Substitutions in a minibinder for a nuclear transport factor 2 family protein

The target is a nuclear transport factor 2 family protein from Paenibacillus.

Target sequence: MEIQLSGMCGNSPKNKLAEDLAVALITGDTKTLTHLLTDDAAVELVGGERSPLSAVLEGSASVPELTALTVEHAISHGKIAAVSGNWVTRGGIRYAFSDHYTFATTKGTEVATARCYRIKLP

Starting binder sequence: NEIELVKNLDVDLGDLKDKVIELFKILDEFAKKSKPAEYVKFVLKKKVKKYAKMGPKVLKDRILRILKQFAKDSPDVKYILDYFKKLEGESN

Folding the sequences together gives this model.
């Protein structure tokens, strides 16, 4: 699996955290998630039924099929962050993603909510 | 190690201490194949000392809350929740 980061987070801890969270959610990196999410964080896959974090973690069972992940942008302002990019599965299926996070505090050290748009590309 | 962390807690947890040790044993087994169980293990590892210092009732309630949250969508965590509840019932 190959991961390409945005390269634009060097002076922003919040942007770096948001970028790291997006990668951890998509790859199912549970250890990193425990550091970046509040204990009762709410994660939603938009466009379907509301999914708790456990359902998102089960869905990341495509991790064995994930061959490349690219983060294009990671930005933040106040308590809000947004991360966009794409990934490719072993079968050549491409997804675009756009994640929107709310930090627990303005310090931006933990995320309390995530809304994740994940769109299969043609 | 999470089991050694619990064994070395400087807090009197009474009967709950052994039940938490058993919980981490079953979490270790399920984490090999279950991402939700692995996540629950790391959350509890991170927090067990803090919750234990707040008392055995708080520790138990927080463990149950976390397990119940993930049990709704994870059969593996549901099994672990039921196992932990059984330990609580048998010790009363």
């Amino acid at each position: 699996m190959e991961i390409q980061l945005s390269g634009m987070c060097g002076n922003s801890p919040k942007n770096k955290l948001a970028e790291d969270l997006a990668v951890a959610l998509i790859t199912g990196d549970t250890k990193t998630l425990t550091h970046l999410l509040t204990d009762d964080a709410a994660v939603e896959l938009v466009g379907g039924e509301r999914s708790p974090l456990s359902a998102v973690l089960e869905g990341s069972a495509s991790v064995p099929e994930l061959t490349a992940l690219t983060v294009e942008h990671a930005i933040s302002h106040g308590k809000i962050a947004a991360v966009s990019g794409n990934w490719v599965t072993r079968g050549g299926i491409r997804y675009a993603f756009s994640d929107h996070y709310t930090f627990a505090t303005t310090k931006g050290t933990e995320v309390a909510t995530a809304r994740c748009y994940r769109i299969k590309l043609p | 190690n999470e089991i050694e962390l619990v064994k070395n807690l400087d807090v009197d947890l009474g009967d709950l201490k052994d039940k938490v040790i058993e919980l981490f044993k079953i979490l270790d087994e399920f984490a090999k194949k279950s991402k939700p169980a692995e996540y629950v293990k790391f959350v509890l590892k991170k927090k067990v000392k803090k919750y234990a210092k707040m008392g055995p009732k708080v520790l138990k309630d927080r463990i149950l809350r976390i397990l119940k949250q993930f049990a709704k969508d994870s059969p593996d965590v549901k099994y672990i929740l039921d196992y932990f509840k059984k330990l609580e019932g048998e010790s009363n």

All structures here are computer models, and every effect on binding is predicted from them rather than measured.

Relative to the parent, meaning the best design so far, would phenylalanine in place of the binder's Tyr39, histidine in place of Lys47 and tyrosine in place of Phe70 raise or lower binding?

Result: Lower it greatly, the prediction says. In the starting binder, Tyr39 lies against target Leu33, Leu53 and Leu57, Lys47 pairs with target Asp39, and Phe70 meets target Leu53 and Ser54. The variant cannot be placed reliably, and no single substitution can be blamed.

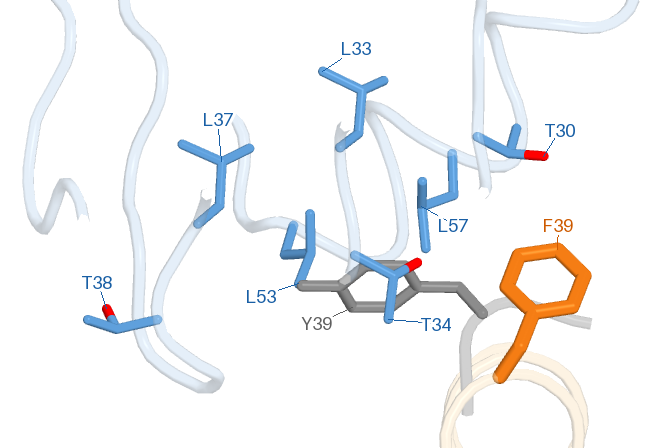
Phenylalanine (orange) in place of Tyr39 (gray), with target residues including Leu33, Leu53 and Leu57 (blue). In every panel, a dashed line is a polar contact in that particular model; a bond that most other predictions lack is treated as absent in the text.

Does glutamine in place of Phe42, on binder helix 3, improve recognition of the target?

Result: No, predicted recognition worsens sharply. The ring rests on target Thr30, Lys31 and Thr34, whereas glutamine yields no dependable complex. A polar amide probably covers this patch poorly.

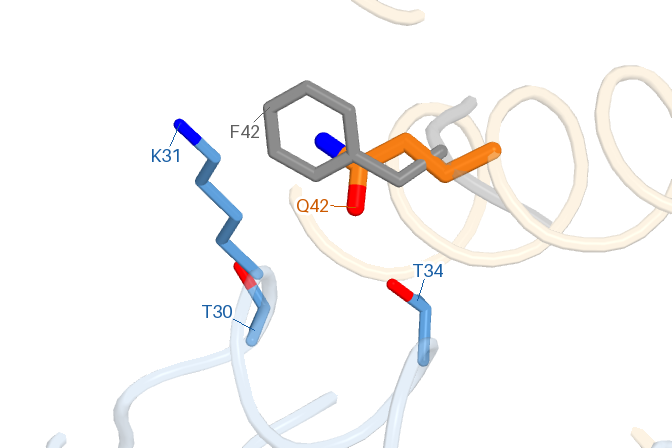
Glutamine in place of Phe42, with target Thr30, Lys31 and Thr34.

What would you expect from glutamate in place of Lys35, also on helix 3?

Result: Expect much weaker binding. Lysine hydrogen-bonds to the target's Gly28 backbone and lies against its Thr30 and Leu57. Glutamate cannot donate that bond and reverses the charge, which may explain why no convincing binding mode emerges.

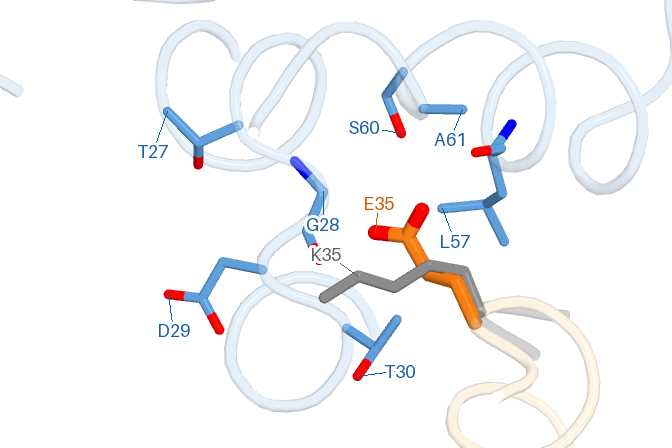
Glutamate in place of Lys35, overlaid on the parent's pose, with target Gly28, Thr30 and Leu57.

Is it bad news to put asparagine in place of the binder's Asp28, arginine in place of Lys47 and serine in place of Asp73?

Result: No, it is good news for predicted binding, and all three carry forward. The binder shifts, and position 47 trades a salt bridge with target Asp39 for hydrogen bonds to the target backbone at Thr34 and Leu37. On helix 4, Ser73 hydrogen-bonds to target Glu58, which aspartate may have repelled. Position 28, on helix 2, has no lasting contact either way. This round cannot divide the credit.

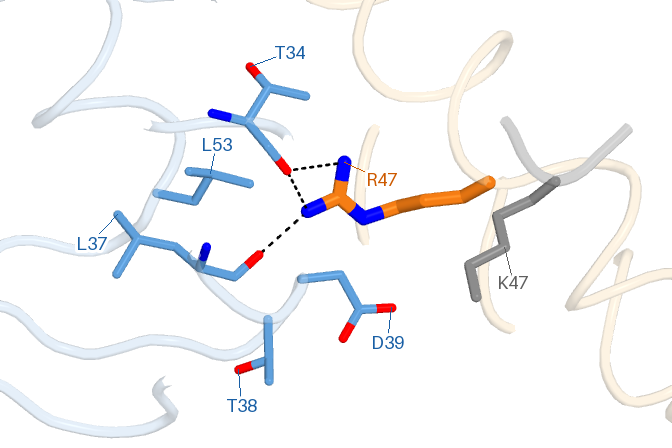
Arginine in place of Lys47, with target Thr34, Leu37 and Asp39.

Would valine in place of Lys46, on binder helix 3, raise or lower binding?

Result: Raise it greatly, by prediction, so valine joins the parent. It keeps lysine's packing against target Thr34 and His35 while giving up a hydrogen bond to the histidine. A compact nonpolar group may cover this spot without the cost of confining a flexible, charged chain.

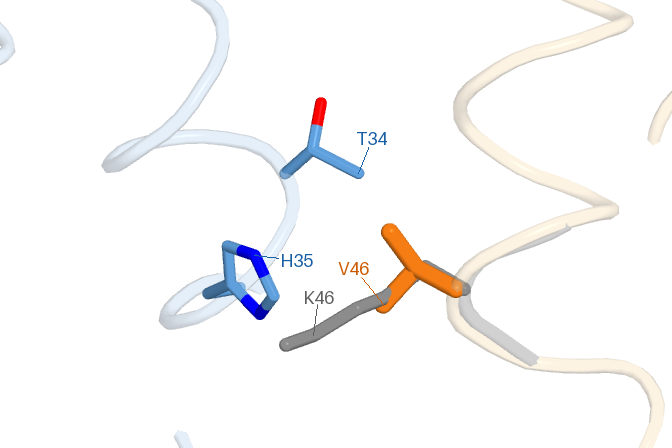
Valine in place of Lys46, with target Thr34 and His35.

Does recognition improve with isoleucine in place of the binder's Val40, lysine in place of Val46 and asparagine in place of Ser73?

Result: No, modelled recognition is far worse. The binder shifts, Lys46 only grazes target Thr34, and Asn73 lacks serine's bond to target Glu58. Position 40 has no stable contact before or after. Undoing the previous round probably contributes, though the effects are not separated.

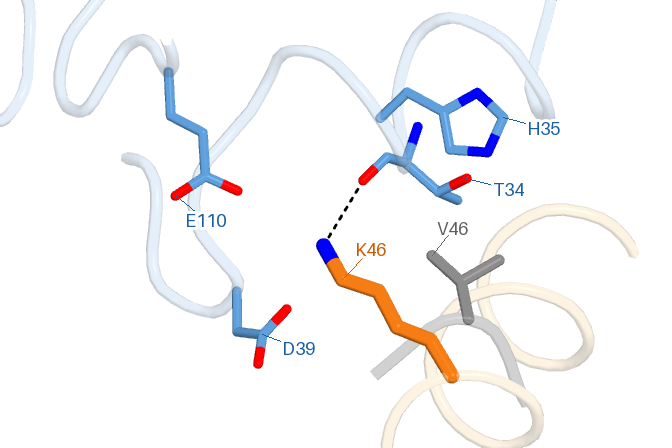
Lysine in place of Val46, with target Thr34, His35 and Glu110.

What would you expect from leucine in place of Phe70, on binder helix 4?

Result: Expect far weaker binding. The ring's contact with target Ser54 disappears, the binder moves, and its Tyr39 and Tyr51 lose hydrogen bonds to target Leu57 and Asp39. The ring may help set the binder's orientation.

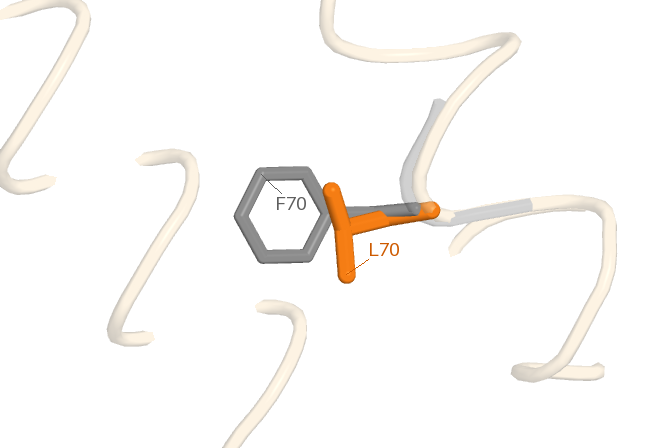
Leucine in place of Phe70, with the parent overlaid on the new pose and no target residue close enough to draw.

Is it bad news to put threonine in place of the binder's Arg47 and asparagine in place of both Arg65 and Phe70?

Result: Yes, very bad news for predicted binding. In the parent, Arg47 bonds to the target backbone, Arg65 pairs with target Asp40, and Phe70 touches target Ser54. The variant finds no trustworthy placement, perhaps from the combined loss of reach, charge and bulk.

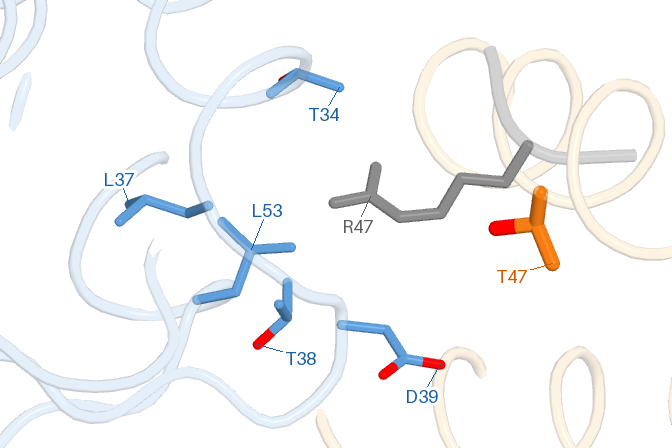
Threonine in place of Arg47, overlaid on the parent's pose, with target Thr34, Leu37 and Asp39.

Would alanine in place of Ile66, on binder helix 4, raise or lower binding?

Result: Lower it steeply, in the model. Isoleucine leans on target Asp39, and alanine seems too short to do so. The binder's nearby Gln69 also loses contact with target Pro52.

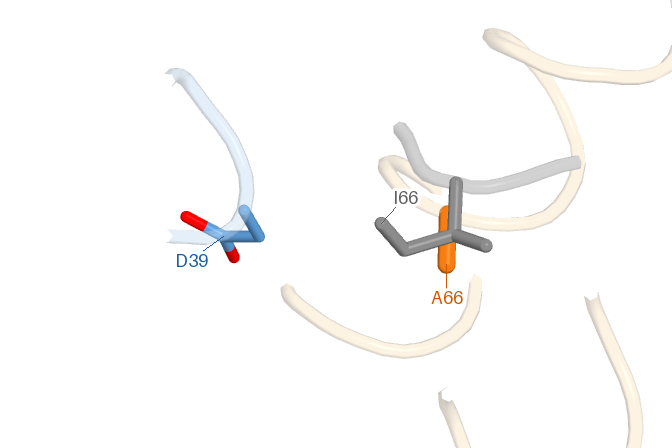
Alanine in place of Ile66, with target Asp39.

Does glutamine in place of the same Ile66 improve recognition?

Result: No, predicted recognition is about the same, and isoleucine stays. Glutamine only brushes target Asp39, and the binder's Gln69 again loses target Pro52, so the contacts do not explain the tolerance well. Given alanine's result, size may matter more here than polarity.

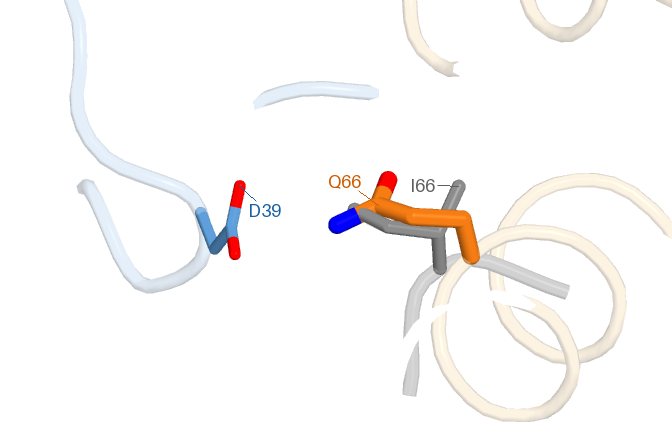
Glutamine in place of Ile66, with target Asp39.

What would you expect from arginine in place of Gln69, on binder helix 4?

Result: Expect much weaker binding. Glutamine hydrogen-bonds to the target backbone at Asp39 and Ser54 and sits against target Pro52. Arginine merely rests on target Asp40. Despite its complementary charge, it apparently cannot replace an amide that both donates and accepts hydrogen bonds.

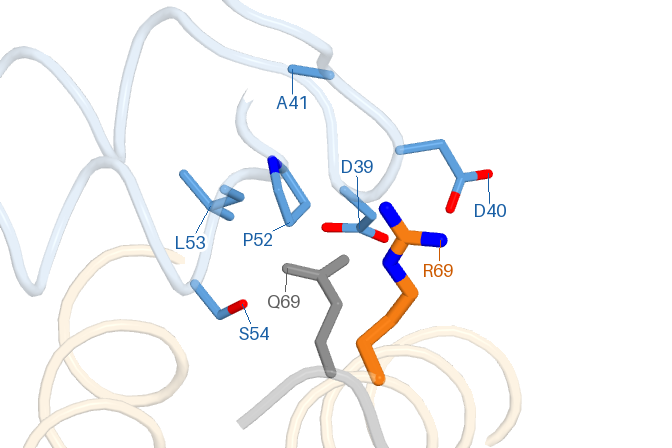
Arginine in place of Gln69, with target Asp39, Asp40, Pro52 and Ser54.

Is it bad news to put proline in place of the binder's Arg47, valine in place of Arg65 and methionine in place of Ile66?

Result: Yes, computed binding is far worse. The parent's side chains engage the target at Thr34, Leu37, Asp39 and Asp40, while the variant has no credible docked arrangement. Lost positive charges and a proline within helix 3 are plausible causes, but neither is isolated.

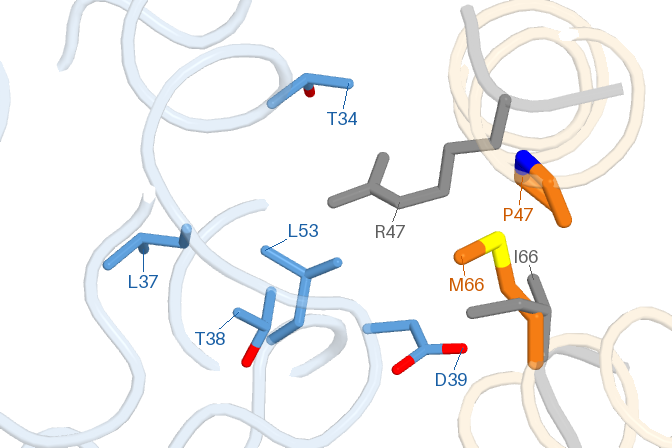
Proline in place of Arg47 and methionine in place of Ile66, overlaid on the parent's pose, with target Thr34, Leu37 and Asp39.

Would lysine in place of the binder's Arg47 raise or lower binding?

Result: Raise it, the model predicts, and lysine carries forward. It keeps the bonds to the target backbone at Thr34 and Leu37 and adds a salt bridge with target Glu110, the likely source of the gain. Arginine arrived in a successful group of substitutions, which did not make it the better residue here.

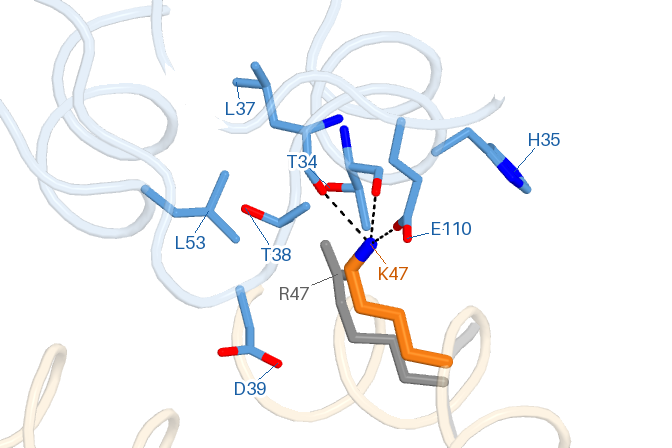
Lysine in place of Arg47, with target Thr34, Leu37 and Glu110.

Does tyrosine in place of Val43, on binder helix 3, improve recognition?

Result: No, predicted recognition falls sharply. Tyrosine retains valine's contacts with target Thr34 and Leu53 and adds a bond to the target's Asp39 backbone. However, the binder's Tyr39 and Tyr51 lose their hydrogen bonds, suggesting that the large ring crowds the interface.

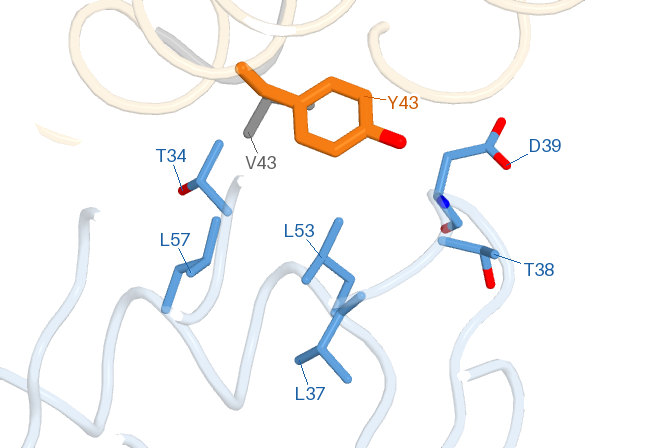
Tyrosine in place of Val43, with target Thr34, Asp39 and Leu53.

What would you expect from isoleucine in place of Tyr39, serine in place of Lys47 and glycine in place of Lys50, all on binder helix 3?

Result: Expect far weaker binding. The substitutions remove the hydroxyl bonded to the target's Leu57 backbone and the lysines paired with target Glu110, and no reliable complex results. Any of these losses could matter, and glycine may also loosen the helix.

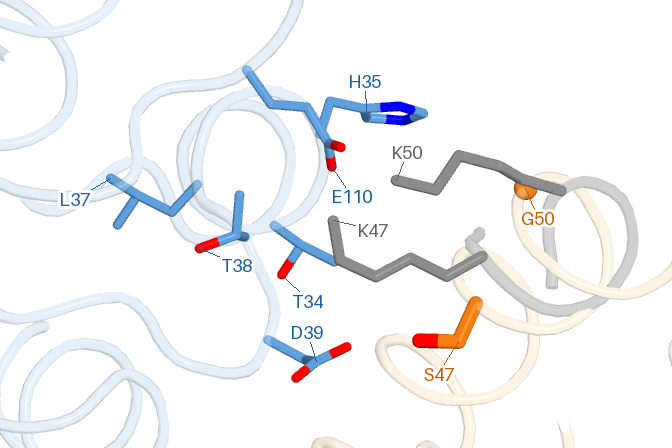
Serine in place of Lys47 and glycine in place of Lys50, overlaid on the parent's pose, with target Thr34, Leu37 and Glu110.

Is leucine in place of the binder's Phe42 bad news?

Result: No, it is neither good nor bad for predicted binding, and phenylalanine stays. Leucine still covers target Thr34 and exchanges target Lys31 for Thr30. Beside glutamine's earlier result, this suggests a need for nonpolar bulk, with the ring optional.

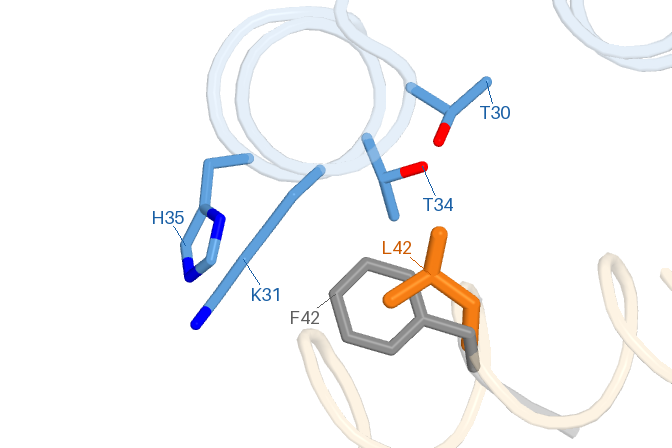
Leucine in place of Phe42, with target Thr30, Lys31 and Thr34.

Would serine in place of the binder's Phe70 raise or lower binding?

Result: Lower it, by prediction. Serine loses the contact with target Ser54, and the binder's Tyr39 loses its bond to target Leu57. Since leucine also fares poorly, the ring's size or shape probably matters.

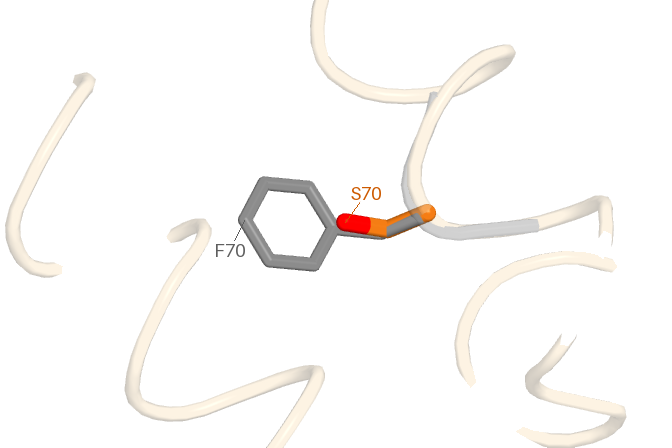
Serine in place of Phe70, with the parent overlaid on the new pose and no target residue close enough to draw.

Does leucine in place of the binder's Lys47 improve recognition?

Result: No, modelled recognition is much worse. Leucine touches target Asp39 but can neither bond to the target backbone nor pair with target Glu110. This oxygen-rich site appears to need a positively charged hydrogen-bond donor.

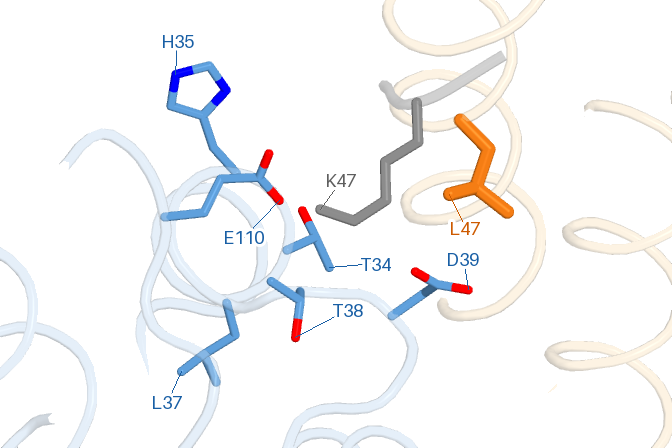
Leucine in place of Lys47, with target Thr34, Leu37, Asp39 and Glu110.

The best design overall, predicted to bind far better than the start, has asparagine in place of Asp28, valine in place of Lys46 and serine in place of Asp73, with lysine again at position 47.

Final binder sequence: NEIELVKNLDVDLGDLKDKVIELFKILNEFAKKSKPAEYVKFVLKVKVKKYAKMGPKVLKDRILRILKQFAKSSPDVKYILDYFKKLEGESN

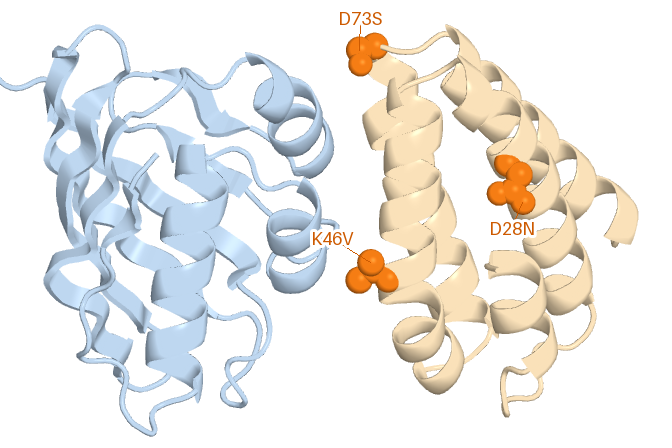
The final complex, with the target pale blue, the binder pale orange and side chains that differ from the start as orange spheres.

Against this target, the predictions favor an interface carried by binder helices 3 and 4. On helix 3, they favor tyrosine at 39 against target Leu57, phenylalanine or leucine at 42, and compact valines at 43 and 46 around target Thr34. Lysines at 47 and 50 meet target Glu110, while the binder's Tyr51, Arg62 and Arg65 engage the target's acidic loop at Asp39 and Asp40, although among these only position 47 is varied alone.

On helix 4, the predictions favor isoleucine or glutamine at 66, glutamine at 69 to bond with the target backbone, phenylalanine at 70 and, less certainly, serine at 73 facing target Glu58. They argue against glutamate at 35, a polar amide at 42, a large ring at 43, lysine at 46, loss of the positive charge at 47, arginine at 69, and very small side chains at 66 or 70.